An arginine on a helix is the most distinctive feature of this site, because the antibody meets it with two acids side by side, both from VL. The target is the DUF2493 domain-containing protein from Enterobacterales, and the binder is an antibody Fv made of VH and VL. Every structure and every outcome in these notes is computed, and nothing here has been measured.

Target sequence: MRVLICAGRFYADIHSVTRVLDLYHQSIAISVVIHGGHQSLGGVIEGWARENSAHVVRYPANWSLYGKYAEIRRNLFMLEDSQPELLLAFPGGEDTADCIKLARNAGIKVIEVEI

Starting Fv, VH then VL: VH: EVQLQQSGAELVRAGSSVKMSCKASGYTFTGANINWVKQRPGQGLEWIGYINPGNGNTKYNEKFKGKTTLTVDKSSSTAYMQLRSLTSEDSAVYFCARVLLPHVIGRFDYWGQGTTLTVSS VL: DISMTQGTSSLSARLGDRVTISCRASQDIEILVNWYQQKPDGTVSLLIYYMDELHSGVPSRFSGSGSGTDYSLTISTLEQEDIATYFCQQSWERPLTFGGGTKLEIK

In silico complex, binder last:
């Protein structure tokens, strides 16, 4: 299963992220973990992937090229290129909300994780 | 060459049903959603909905739920739209249009030529 | 539903003119706007997607711009074959919605 993870830039609850990934991995094996290069969670996500023999794909935003549109253009490319089967959305701001909306429009199953 | 070939013009009586077709060629039929769009004379375009040919899943504009049924026949690479309980408000040109599945955001990259529907009383 | 408004329903211009067609959304649609051309024979084709990305085979005289709620299609040098009706369309949320169209004529 290909899983996209999105969260706010300052979201740092590593236990919630790890717990939710473990839960879904037990149900259907996660083969690919996809994320946008979140500073706090990037290491946790990639560490979890290494421990569970899953691949990692990272999609950083290009601020120098796109300025204020960097995140929306990254989100569009990320969804089209990686084709996630599930979005796990953790608490976040406007970029996270946009990611959720775009994923739902694309017909991707979205789980919004409440803490 | 990608083509969406639509069925010919229809003249039908009010209260009846009509089923029009959209035959796809030049690409893998299950690699794209087929969308349908209504254009009344001298008016803009209205999105009706889409069907995923691979799994048969549909999404409808709420305005057209109950009026419209979308289906596919994978063996002939053909999508169908049925309109029921026809009124004069249904007189329009109807287009089918393709959205490639990697491009899951409504980008209609190829359009059929349109099917003209005229509903008589 | 997000309404898309093209304030000008008909526009006349001379060959070689720079032409700009405007489109306004009822809410912020983040660059998720596409532009279509409908020729007089009824043929519809995609010109621009995601505000400013040219579809394959579209001449470079076409360009798109905008932000938030306000978007534009520009033809830098109008040609005879550009006689058509132009529609904007948002893909930010369902139902997908179109502008009313702008008919472009050569005077």
């Amino acid at each position: 299963m290909r899983v996209l993870i999105c969260a706010g830039r300052f979201y740092a609850d590593i236990h919630s992220v790890t717990r939710v990934l473990d839960l879904y991995h037990q149900s259907i094996a996660i083969s690919v973990v996809i994320h946008g290069g979140h500073q706090s969670l990037g290491g946790v996500i990639e560490g979890w992937a290494r421990e569970n023999s899953a691949h990692v794909v990272r999609y950083p935003a290009n601020w120098s090229l796109y300025g204020k549109y960097a995140e929306i253009r990254r989100n569009l490319f990320m969804l089209e290129d990686s084709q996630p089967e599930l979005l796990l959305a953790f608490p976040g701001g406007e970029d996270t909300a946009d990611c959720i909306k775009l994923a739902r429009n694309a017909g991707i199953k979205v789980i919004e994780v409440e803490i | 060459e990608v083509q969406l070939q639509q069925s010919g013009a229809e003249l039908v009586r009010a209260g009846s049903s009509v089923k029009m077709s959209c035959k796809a060629s030049g690409y893998t039929f299950t690699g794209a959603n087929i969308n349908w769009v209504k254009q009344r004379p001298g008016q803009g375009l209205e999105w009706i909905g889409y069907i995923n040919p691979g799994n048969g899943n549909t999404k409808y504009n709420e305005k057209f739920k109950g009026k419209t049924t979308l289906t596919v026949d994978k063996s002939s690479s053909t999508a169908y739209m049925q309109l029921r309980s026809l009124t004069s408000e249904d007189s329009a040109v109807y287009f089918c249009a393709r959205v490639l599945l990697p491009h899951v955001i409504g980008r209609f990259d190829y359009w059929g030529q349109g099917t003209t529907l005229t509903v008589s009383s | 539903d997000i309404s898309m408004t093209q304030g000008t329903s008909s526009l006349s211009a001379r060959l070689g003119d720079r032409v700009t067609i405007s489109c306004r959304a009822s809410q912020d649609i983040e660059i998720l706007v596409n532009w279509y051309q409908q020729k007089p024979d009824g043929t519809v084709s995609l010109l621009i997607y995601y505000m400013d990305e040219l579809h394959s085979g579209v001449p470079s005289r076409f360009s798109g711009s905008g932000s938030g709620t306000d978007y534009s299609l520009t033809i830098s040098t109008l040609e005879q074959e550009d006689i058509a009706t132009y529609f904007c369309q948002q893909s930010w949320e369902r139902p997908l919605t179109f502008g009313g169209g702008t008919k472009l004529e050569i005077k």

Residues are numbered sequentially along each chain, not by an antibody scheme. The arginine is target Arg73, and VL Asp52 and Glu53 both form salt bridges with it. Around it the surface is mixed. Target Ile72, Leu76 and Leu102 are greasy, target Glu80 and Asp98 are acidic, and target Lys101 is basic. VL Ile31, Leu32 and Tyr50 cover the greasy part, and VL Trp92 lies over target Asp98, Lys101 and Leu102. VL Glu93 pairs with target Lys101. From VH, CDR-H3 brings His103 and Arg107 to target Glu80 and Ile105 to target Asn105. Each trial changes the best design so far, called the incumbent.

Trial 1 combines VL Tyr50→His in CDR-L2 with VL Trp92→Gln in CDR-L3. The variant looks like a worse binder than the incumbent, as modelled, so the incumbent stays. Tyr50 packs on target Leu76 and hydrogen-bonds to target Glu80, while Trp92 covers target Asp98, Lys101 and Leu102. The new side chains cannot be placed reliably. A likely reason is that both replacements give up aromatic surface or size over a partly greasy patch.

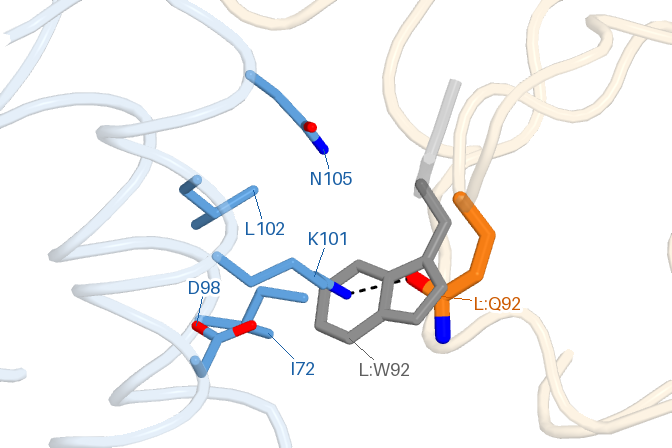
Close-up of VL Trp92→Gln, with the old side chain in gray, the new one in orange and target Ile72, Asp98, Lys101, Leu102 and Asn105 in blue. Here and below, any dashes link polar atoms that lie close in one sampled model; the discussion ignores those that don't recur across predictions.

Trial 2 combines VL Ile31→Leu in CDR-L1 with VL Asp52→Lys in CDR-L2. Predicted affinity: loss, and a large one; the incumbent stays. Ile31 packs on target Tyr69, Ile72 and Arg73, and Asp52 forms a salt bridge with target Arg73. The variant's own contacts are too uncertain to read, but Lys52 would put a positive charge where a negative one had paired with arginine, which probably hurts. The share due to Leu31 is unknown.

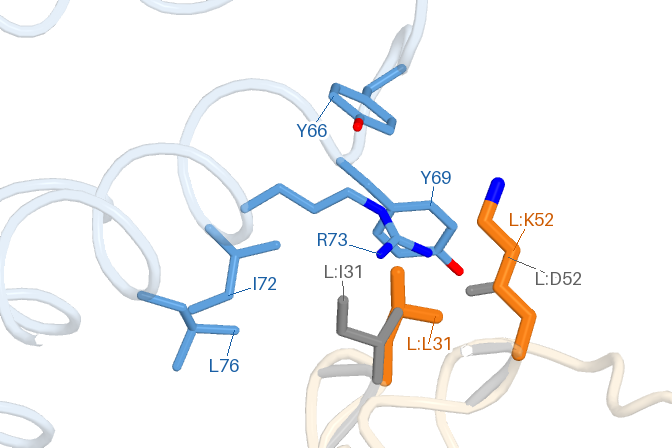
Close-up of VL Ile31→Leu and Asp52→Lys, laid onto the earlier design's pose, with target Tyr66, Tyr69, Ile72, Arg73 and Leu76.

Trial 3 combines VH Leu101→Met in CDR-H3 with VL Tyr50→Phe. Checked in silico, the pair looks like a binder downgrade, and the incumbent stays. Leu101 has no steady contact with the target, so the old contacts say little about that change. Phe50 keeps the ring but lacks the hydroxyl, so it cannot replace the side-chain hydrogen bond to target Glu80. That may contribute to the loss, although the model does not settle on a pose.

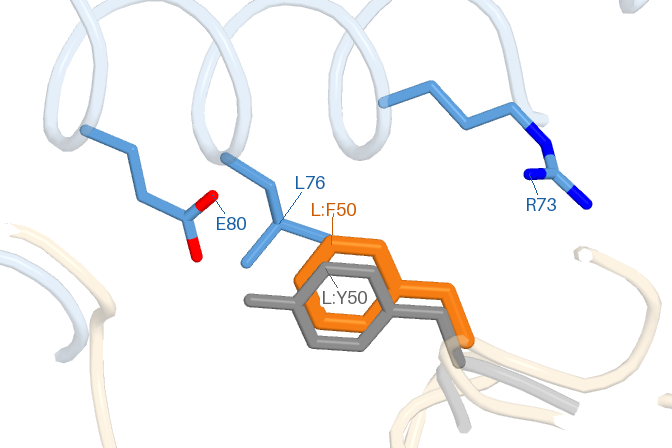
Close-up of VL Tyr50→Phe beside target Arg73, Leu76 and Glu80.

Trial 4 combines VH Pro102→Asp in CDR-H3 with VL Asp52→Glu. The variant looks like neither a better nor a worse binder than the incumbent, by prediction, and is not carried forward. Glu52 keeps the salt bridge with target Arg73, as expected from an acid of the same charge. Asp102 only grazes target Glu80 and Gln83, just as Pro102 did. Elsewhere, VH Val104 gains packing on target Leu79 and the backbone of VL Tyr50 gains a hydrogen bond to target Arg73, while VL Leu32 loses its packing on target Ile72.

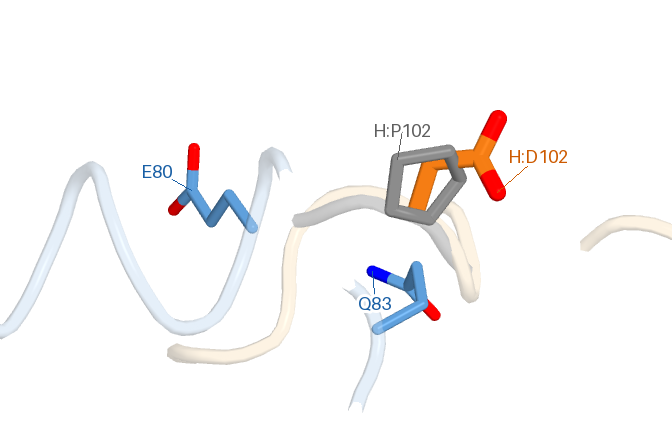
Close-up of VH Pro102→Asp beside target Glu80 and Gln83.

Trial 5 combines VL Glu30→Lys in CDR-L1 with VL Trp92→Glu. Predicted affinity: parity, so the incumbent stays. Glu30 sits near target Glu94 and Asp98, an unfavorable meeting of like charges, whereas Lys30 forms a salt bridge with target Asp98. Glu92 gives up the broad tryptophan contact and pairs with target Lys101, but VL Glu93 loses its own salt bridge to that same lysine. The backbone of VL Gly68 also gains a hydrogen bond to target Tyr69. Perhaps the new charge pairs roughly offset the lost aromatic surface.

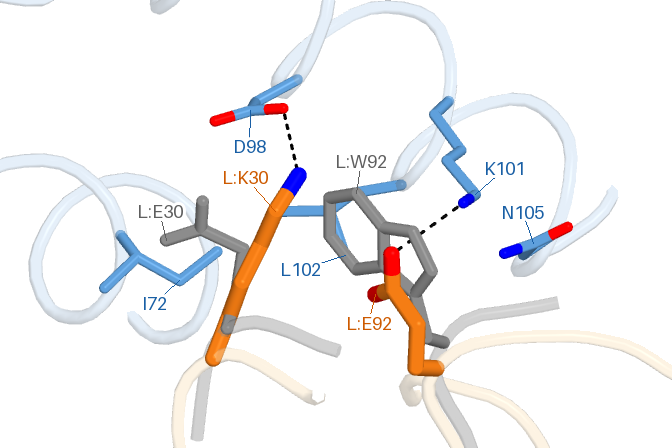
Close-up of VL Trp92→Glu and Glu30→Lys with target Ile72, Asp98, Lys101, Leu102 and Asn105.

Trial 6 combines VL Leu32→Gly in CDR-L1 with VL Ser91→Val in CDR-L3. Checked in silico, it looks like a severe binder downgrade, and the incumbent stays. Leu32 packs on target Ile72 and Leu76, while Ser91 makes only slight contact with target Asn105. Neither replacement is placed with confidence. Glycine has no side chain to cover the two greasy residues, a plausible cause, though Val91 may share the blame.

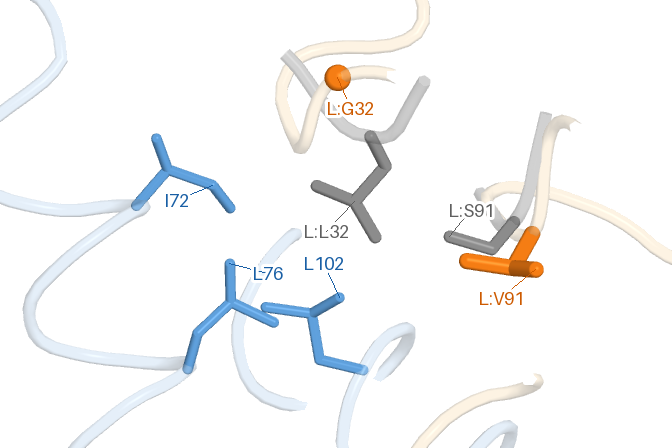
Close-up of VL Leu32→Gly and Ser91→Val with target Ile72, Leu76 and Leu102.

Trial 7 combines VL Leu32→Met with VL Tyr50→Asp. The variant looks like a far worse binder than the incumbent, according to the model, and the incumbent stays. Leu32 packs on target Ile72 and Leu76; Tyr50 packs on target Leu76 and hydrogen-bonds to target Glu80. The new interface remains unresolved. Asp50 would bring a negative charge towards target Glu80, probably a poor match, while methionine is still greasy and its effect cannot be separated.

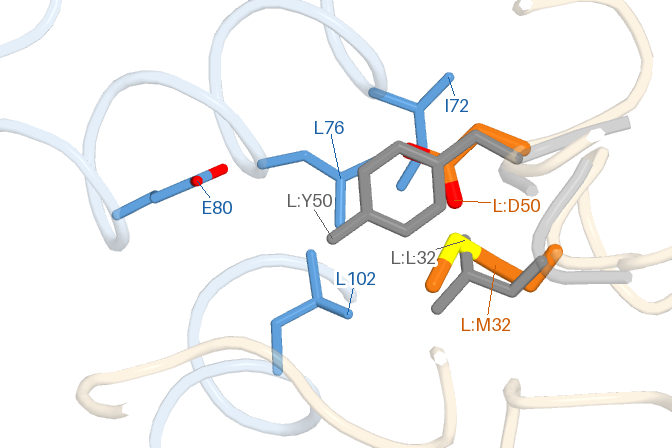
Close-up of VL Leu32→Met and Tyr50→Asp with target Ile72, Leu76, Glu80 and Leu102.

Trial 8 combines VL Leu32→Ile with VL Tyr50→Lys. Predicted affinity: loss, and the incumbent stays. The starting contacts are those of the previous trial, and again the new ones cannot be read. Lys50 has a charge that could suit target Glu80, but it lacks the aromatic ring that tyrosine lays on target Leu76. Losing that ring may matter more, although Ile32 could also contribute.

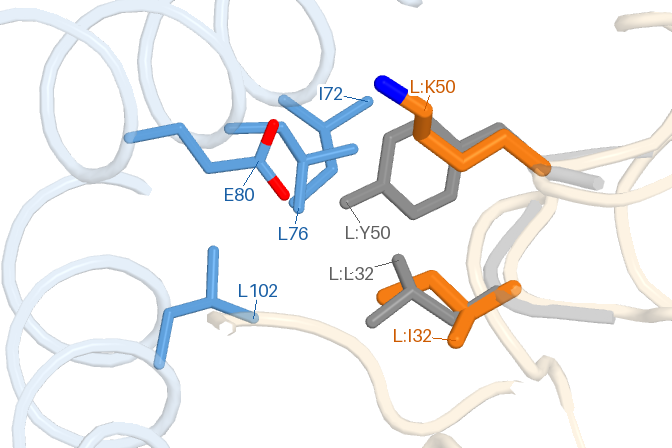
Close-up of VL Tyr50→Lys and Leu32→Ile with target Ile72, Leu76, Glu80 and Leu102.

Trial 9 combines VH His103→Val in CDR-H3 with VL Tyr50→Phe. Checked in silico, it looks like a binder downgrade of large size, and the incumbent stays. His103 packs on target Glu80, and Tyr50 hydrogen-bonds to the same residue. Both replacements are nonpolar, so together they probably leave that acid poorly satisfied. No dependable pose is available to test the idea.

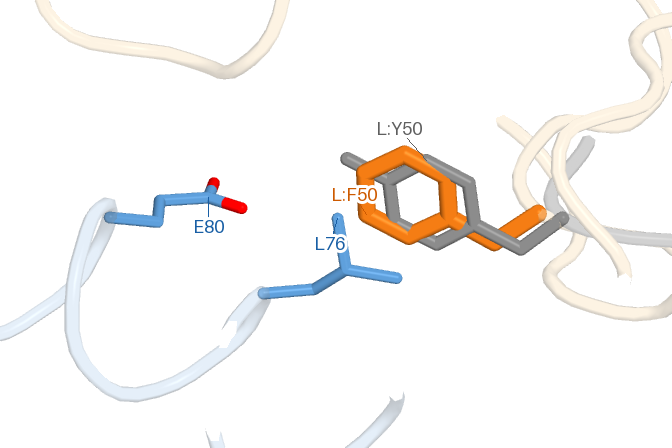
Close-up of VL Tyr50→Phe beside target Leu76 and Glu80.

Trial 10 combines VH Val104→Ile in CDR-H3 with VL Ile31→Leu. The variant looks like a far worse binder than the incumbent in the prediction, and the incumbent stays. Val104 only brushes target Asn105 and Ala106, whereas Ile31 packs on target Tyr69, Ile72 and Arg73. Both changes keep a greasy side chain, so polarity does not explain the size of the loss. A difference in shape is possible, but the contacts do not show it.

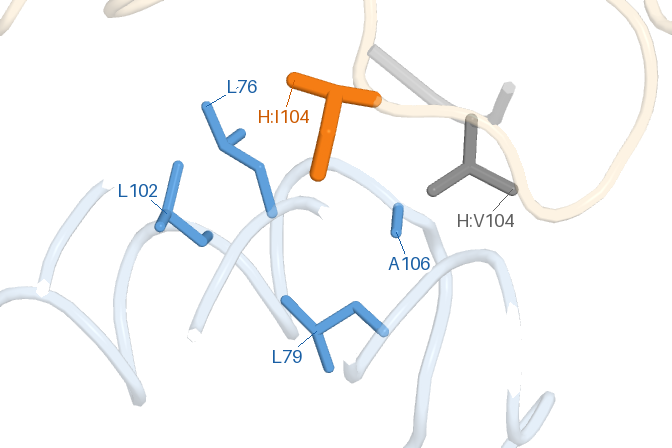
Close-up of VH Val104→Ile with target Leu76, Leu79, Leu102 and Ala106.

Trial 11 combines VH Leu101→Val with VL Leu96→Tyr in CDR-L3. Predicted affinity: gain, and this variant becomes the incumbent. Neither leucine had a steady contact with the target. Tyr96 now packs on target Asn105 and hydrogen-bonds to it, which fits a side chain with both a ring and a hydroxyl. Val101 merely grazes target Glu80 and Gln83. Nearby, the backbone of VH Pro102 hydrogen-bonds to target Gln83, and VH His103 packs on target Gln83 and hydrogen-bonds to the backbone of target Pro84. Tyr96 may help, but the trial does not isolate it.

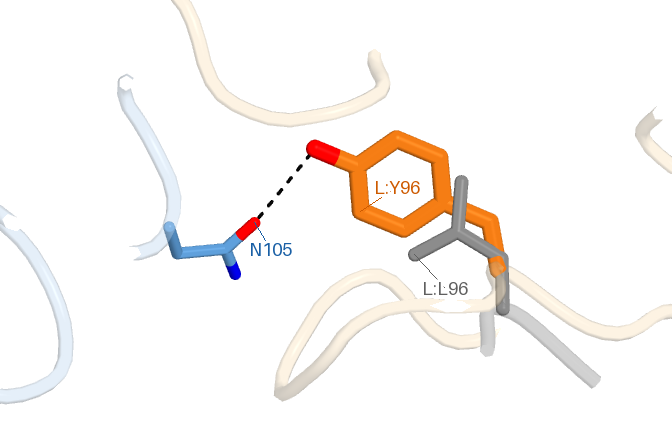
Close-up of VL Leu96→Tyr beside target Asn105.

Trial 12 combines VH Ile105→Thr in CDR-H3 with VL Glu30→Tyr. Checked in silico, the pair looks like a binder downgrade, and the incumbent stays. Ile105 packs on target Leu102, Asn105 and Ala106; Thr105, smaller and more polar, only skims target Leu76 and Leu102. That is a plausible source of the loss. Tyr30 removes the like charge near target Glu94 and Asp98 but makes only faint contact with target Ile72 and Glu94. VH His103 returns to target Glu80, losing its contacts with target Gln83 and Pro84, and VH Pro102 loses its backbone hydrogen bond to target Gln83. VH Val104 gains packing on target Leu79 and Ala106.

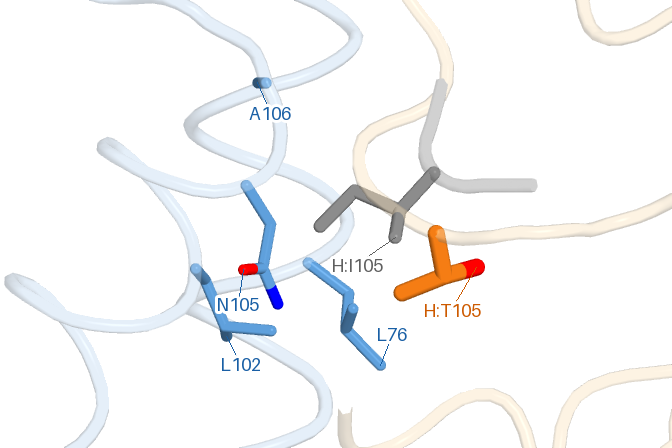
Close-up of VH Ile105→Thr with target Leu76, Leu102, Asn105 and Ala106.

Trial 13 combines VL Leu32→Trp with VL Ser91→Thr. The variant looks like a far worse binder than the incumbent, as computed, and the incumbent stays. Leu32 packs on target Ile72 and Leu76, and the backbone of Ser91 hydrogen-bonds to target Asn105. The replacements have no trustworthy placement. Tryptophan is much larger than leucine and may not fit the same space, but Thr91 cannot be ruled out as a cause.

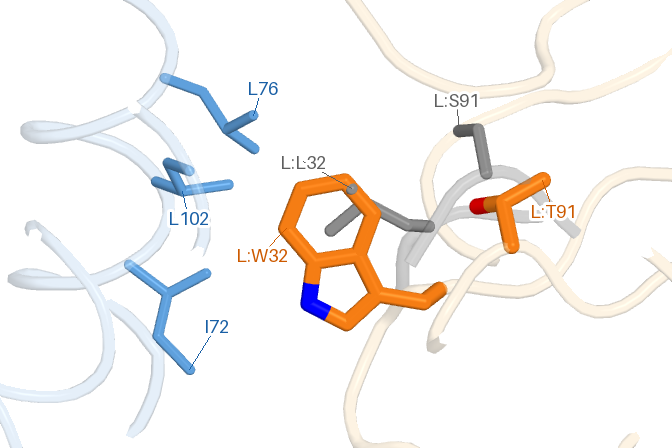
Close-up of VL Leu32→Trp and Ser91→Thr with target Ile72, Leu76 and Leu102.

Trial 14 combines VH Pro102→Met with VL Arg94→Phe in CDR-L3. Predicted affinity: gain, and the variant becomes the incumbent. Arg94 hydrogen-bonds to the backbone of target Arg104 and Asn105 and packs on Asn105; Phe94 keeps only the packing. Met102 retains the backbone hydrogen bond to target Gln83. VH His103 loses its contacts with target Gln83, Pro84 and Ile108, while VH Val104 packs on target Leu79 and Ala106 and VH Ile105 on target Leu76. This added greasy contact may outweigh the lost polar bonds.

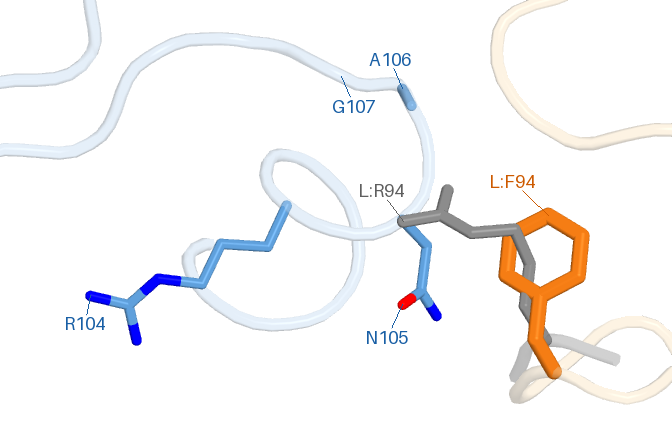
Close-up of VL Arg94→Phe with target Arg104, Asn105, Ala106 and Gly107.

Trial 15 combines VL Leu32→Ile with VL Phe94→Gly. Checked in silico, it looks like a binder downgrade, and the incumbent stays. Ile32 still packs on target Leu76, as Leu32 does. Gly94 has no side chain and loses the steady contact that Phe94 makes with target Asn105. The contacts therefore point towards position 94, without clearing position 32.

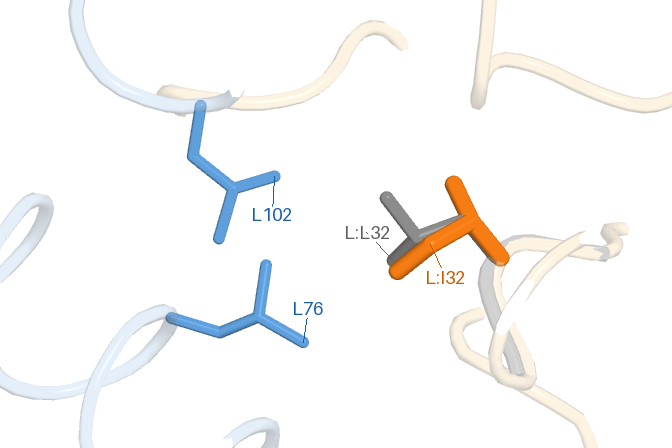
Close-up of VL Leu32→Ile beside target Leu76 and Leu102.

Trial 16 combines VH Val104→Gly with VL Glu30→Gln. The variant looks like a better binder than the incumbent, on prediction, and takes its place. Val104 packs on target Leu79, Glu80 and Ala106, while Gly104 makes only slight contact with target Asn105 and Ala106. Gln30 is neutral and packs on target Ile72, so easing the repulsion from target Glu94 and Asp98 may help. VH Ile105 gains packing on target Ala106 but loses target Leu76, and VL Tyr50 loses its hydrogen bond to target Glu80.

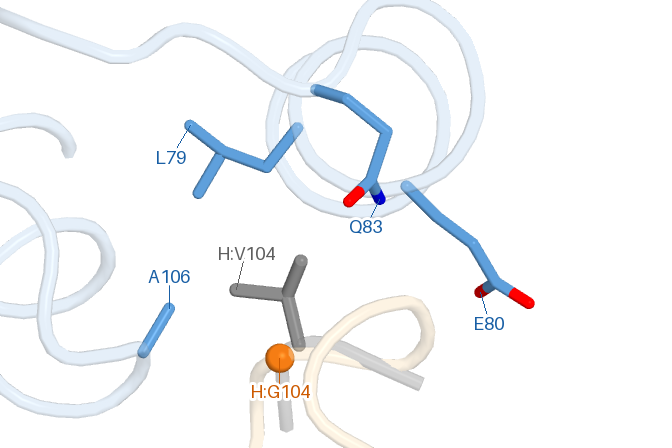
Close-up of VH Val104→Gly with target Leu79, Glu80, Gln83 and Ala106.

This is the best design overall, predicted to be far better than the start, with moderate confidence in its modelled interface. It carries VH Leu101→Val, Pro102→Met and Val104→Gly, and VL Glu30→Gln, Arg94→Phe and Leu96→Tyr.

Final Fv, VH then VL: VH: EVQLQQSGAELVRAGSSVKMSCKASGYTFTGANINWVKQRPGQGLEWIGYINPGNGNTKYNEKFKGKTTLTVDKSSSTAYMQLRSLTSEDSAVYFCARVLVMHGIGRFDYWGQGTTLTVSS VL: DISMTQGTSSLSARLGDRVTISCRASQDIQILVNWYQQKPDGTVSLLIYYMDELHSGVPSRFSGSGSGTDYSLTISTLEQEDIATYFCQQSWEFPYTFGGGTKLEIK

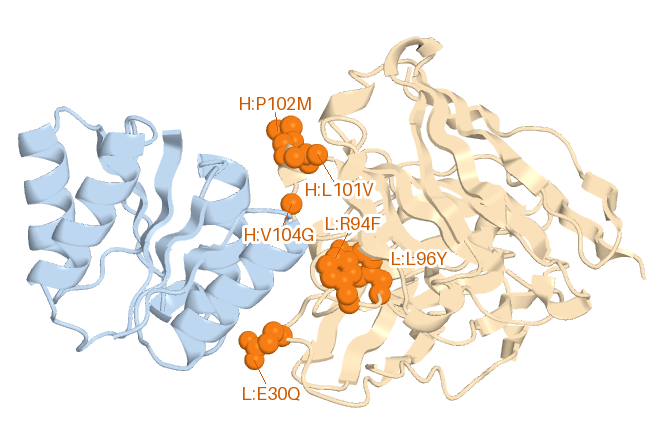
The whole final complex, target in pale blue and binder in pale orange, with the side chains that differ from the start as orange spheres.

What does this target want from a binder? Every trial changes two positions, so these lessons are tendencies. The predictions favor an acid at VL 52 facing target Arg73: glutamate keeps the salt bridge at parity, while lysine appears in a large loss. They favor keeping VL Ile31 and Leu32 over target Ile72 and Leu76, since every replacement tried there falls in a losing pair. Tyr50 is likewise the safest choice at VL 50, although its hydrogen bond to target Glu80 is not essential, because the final design lacks it.

At VL 30, near target Glu94 and Asp98, the predictions favor neutral glutamine; lysine reaches parity, and tyrosine shows no benefit. Trp92 covers its patch well, yet glutamate there also reaches parity alongside Lys30. Aromatic residues at VL 94 and 96 accompany gains near target Asn105, though neither is prominent among the final model's contacts. In CDR-H3, the predictions favor greasy Ile105 against target Leu102 and Ala106, His103 by target Glu80, and glycine rather than isoleucine at 104. The things to avoid are a positive charge facing target Arg73, a negative one near target Glu80 at VL 50, and loss of greasy cover over target Ile72 and Leu76.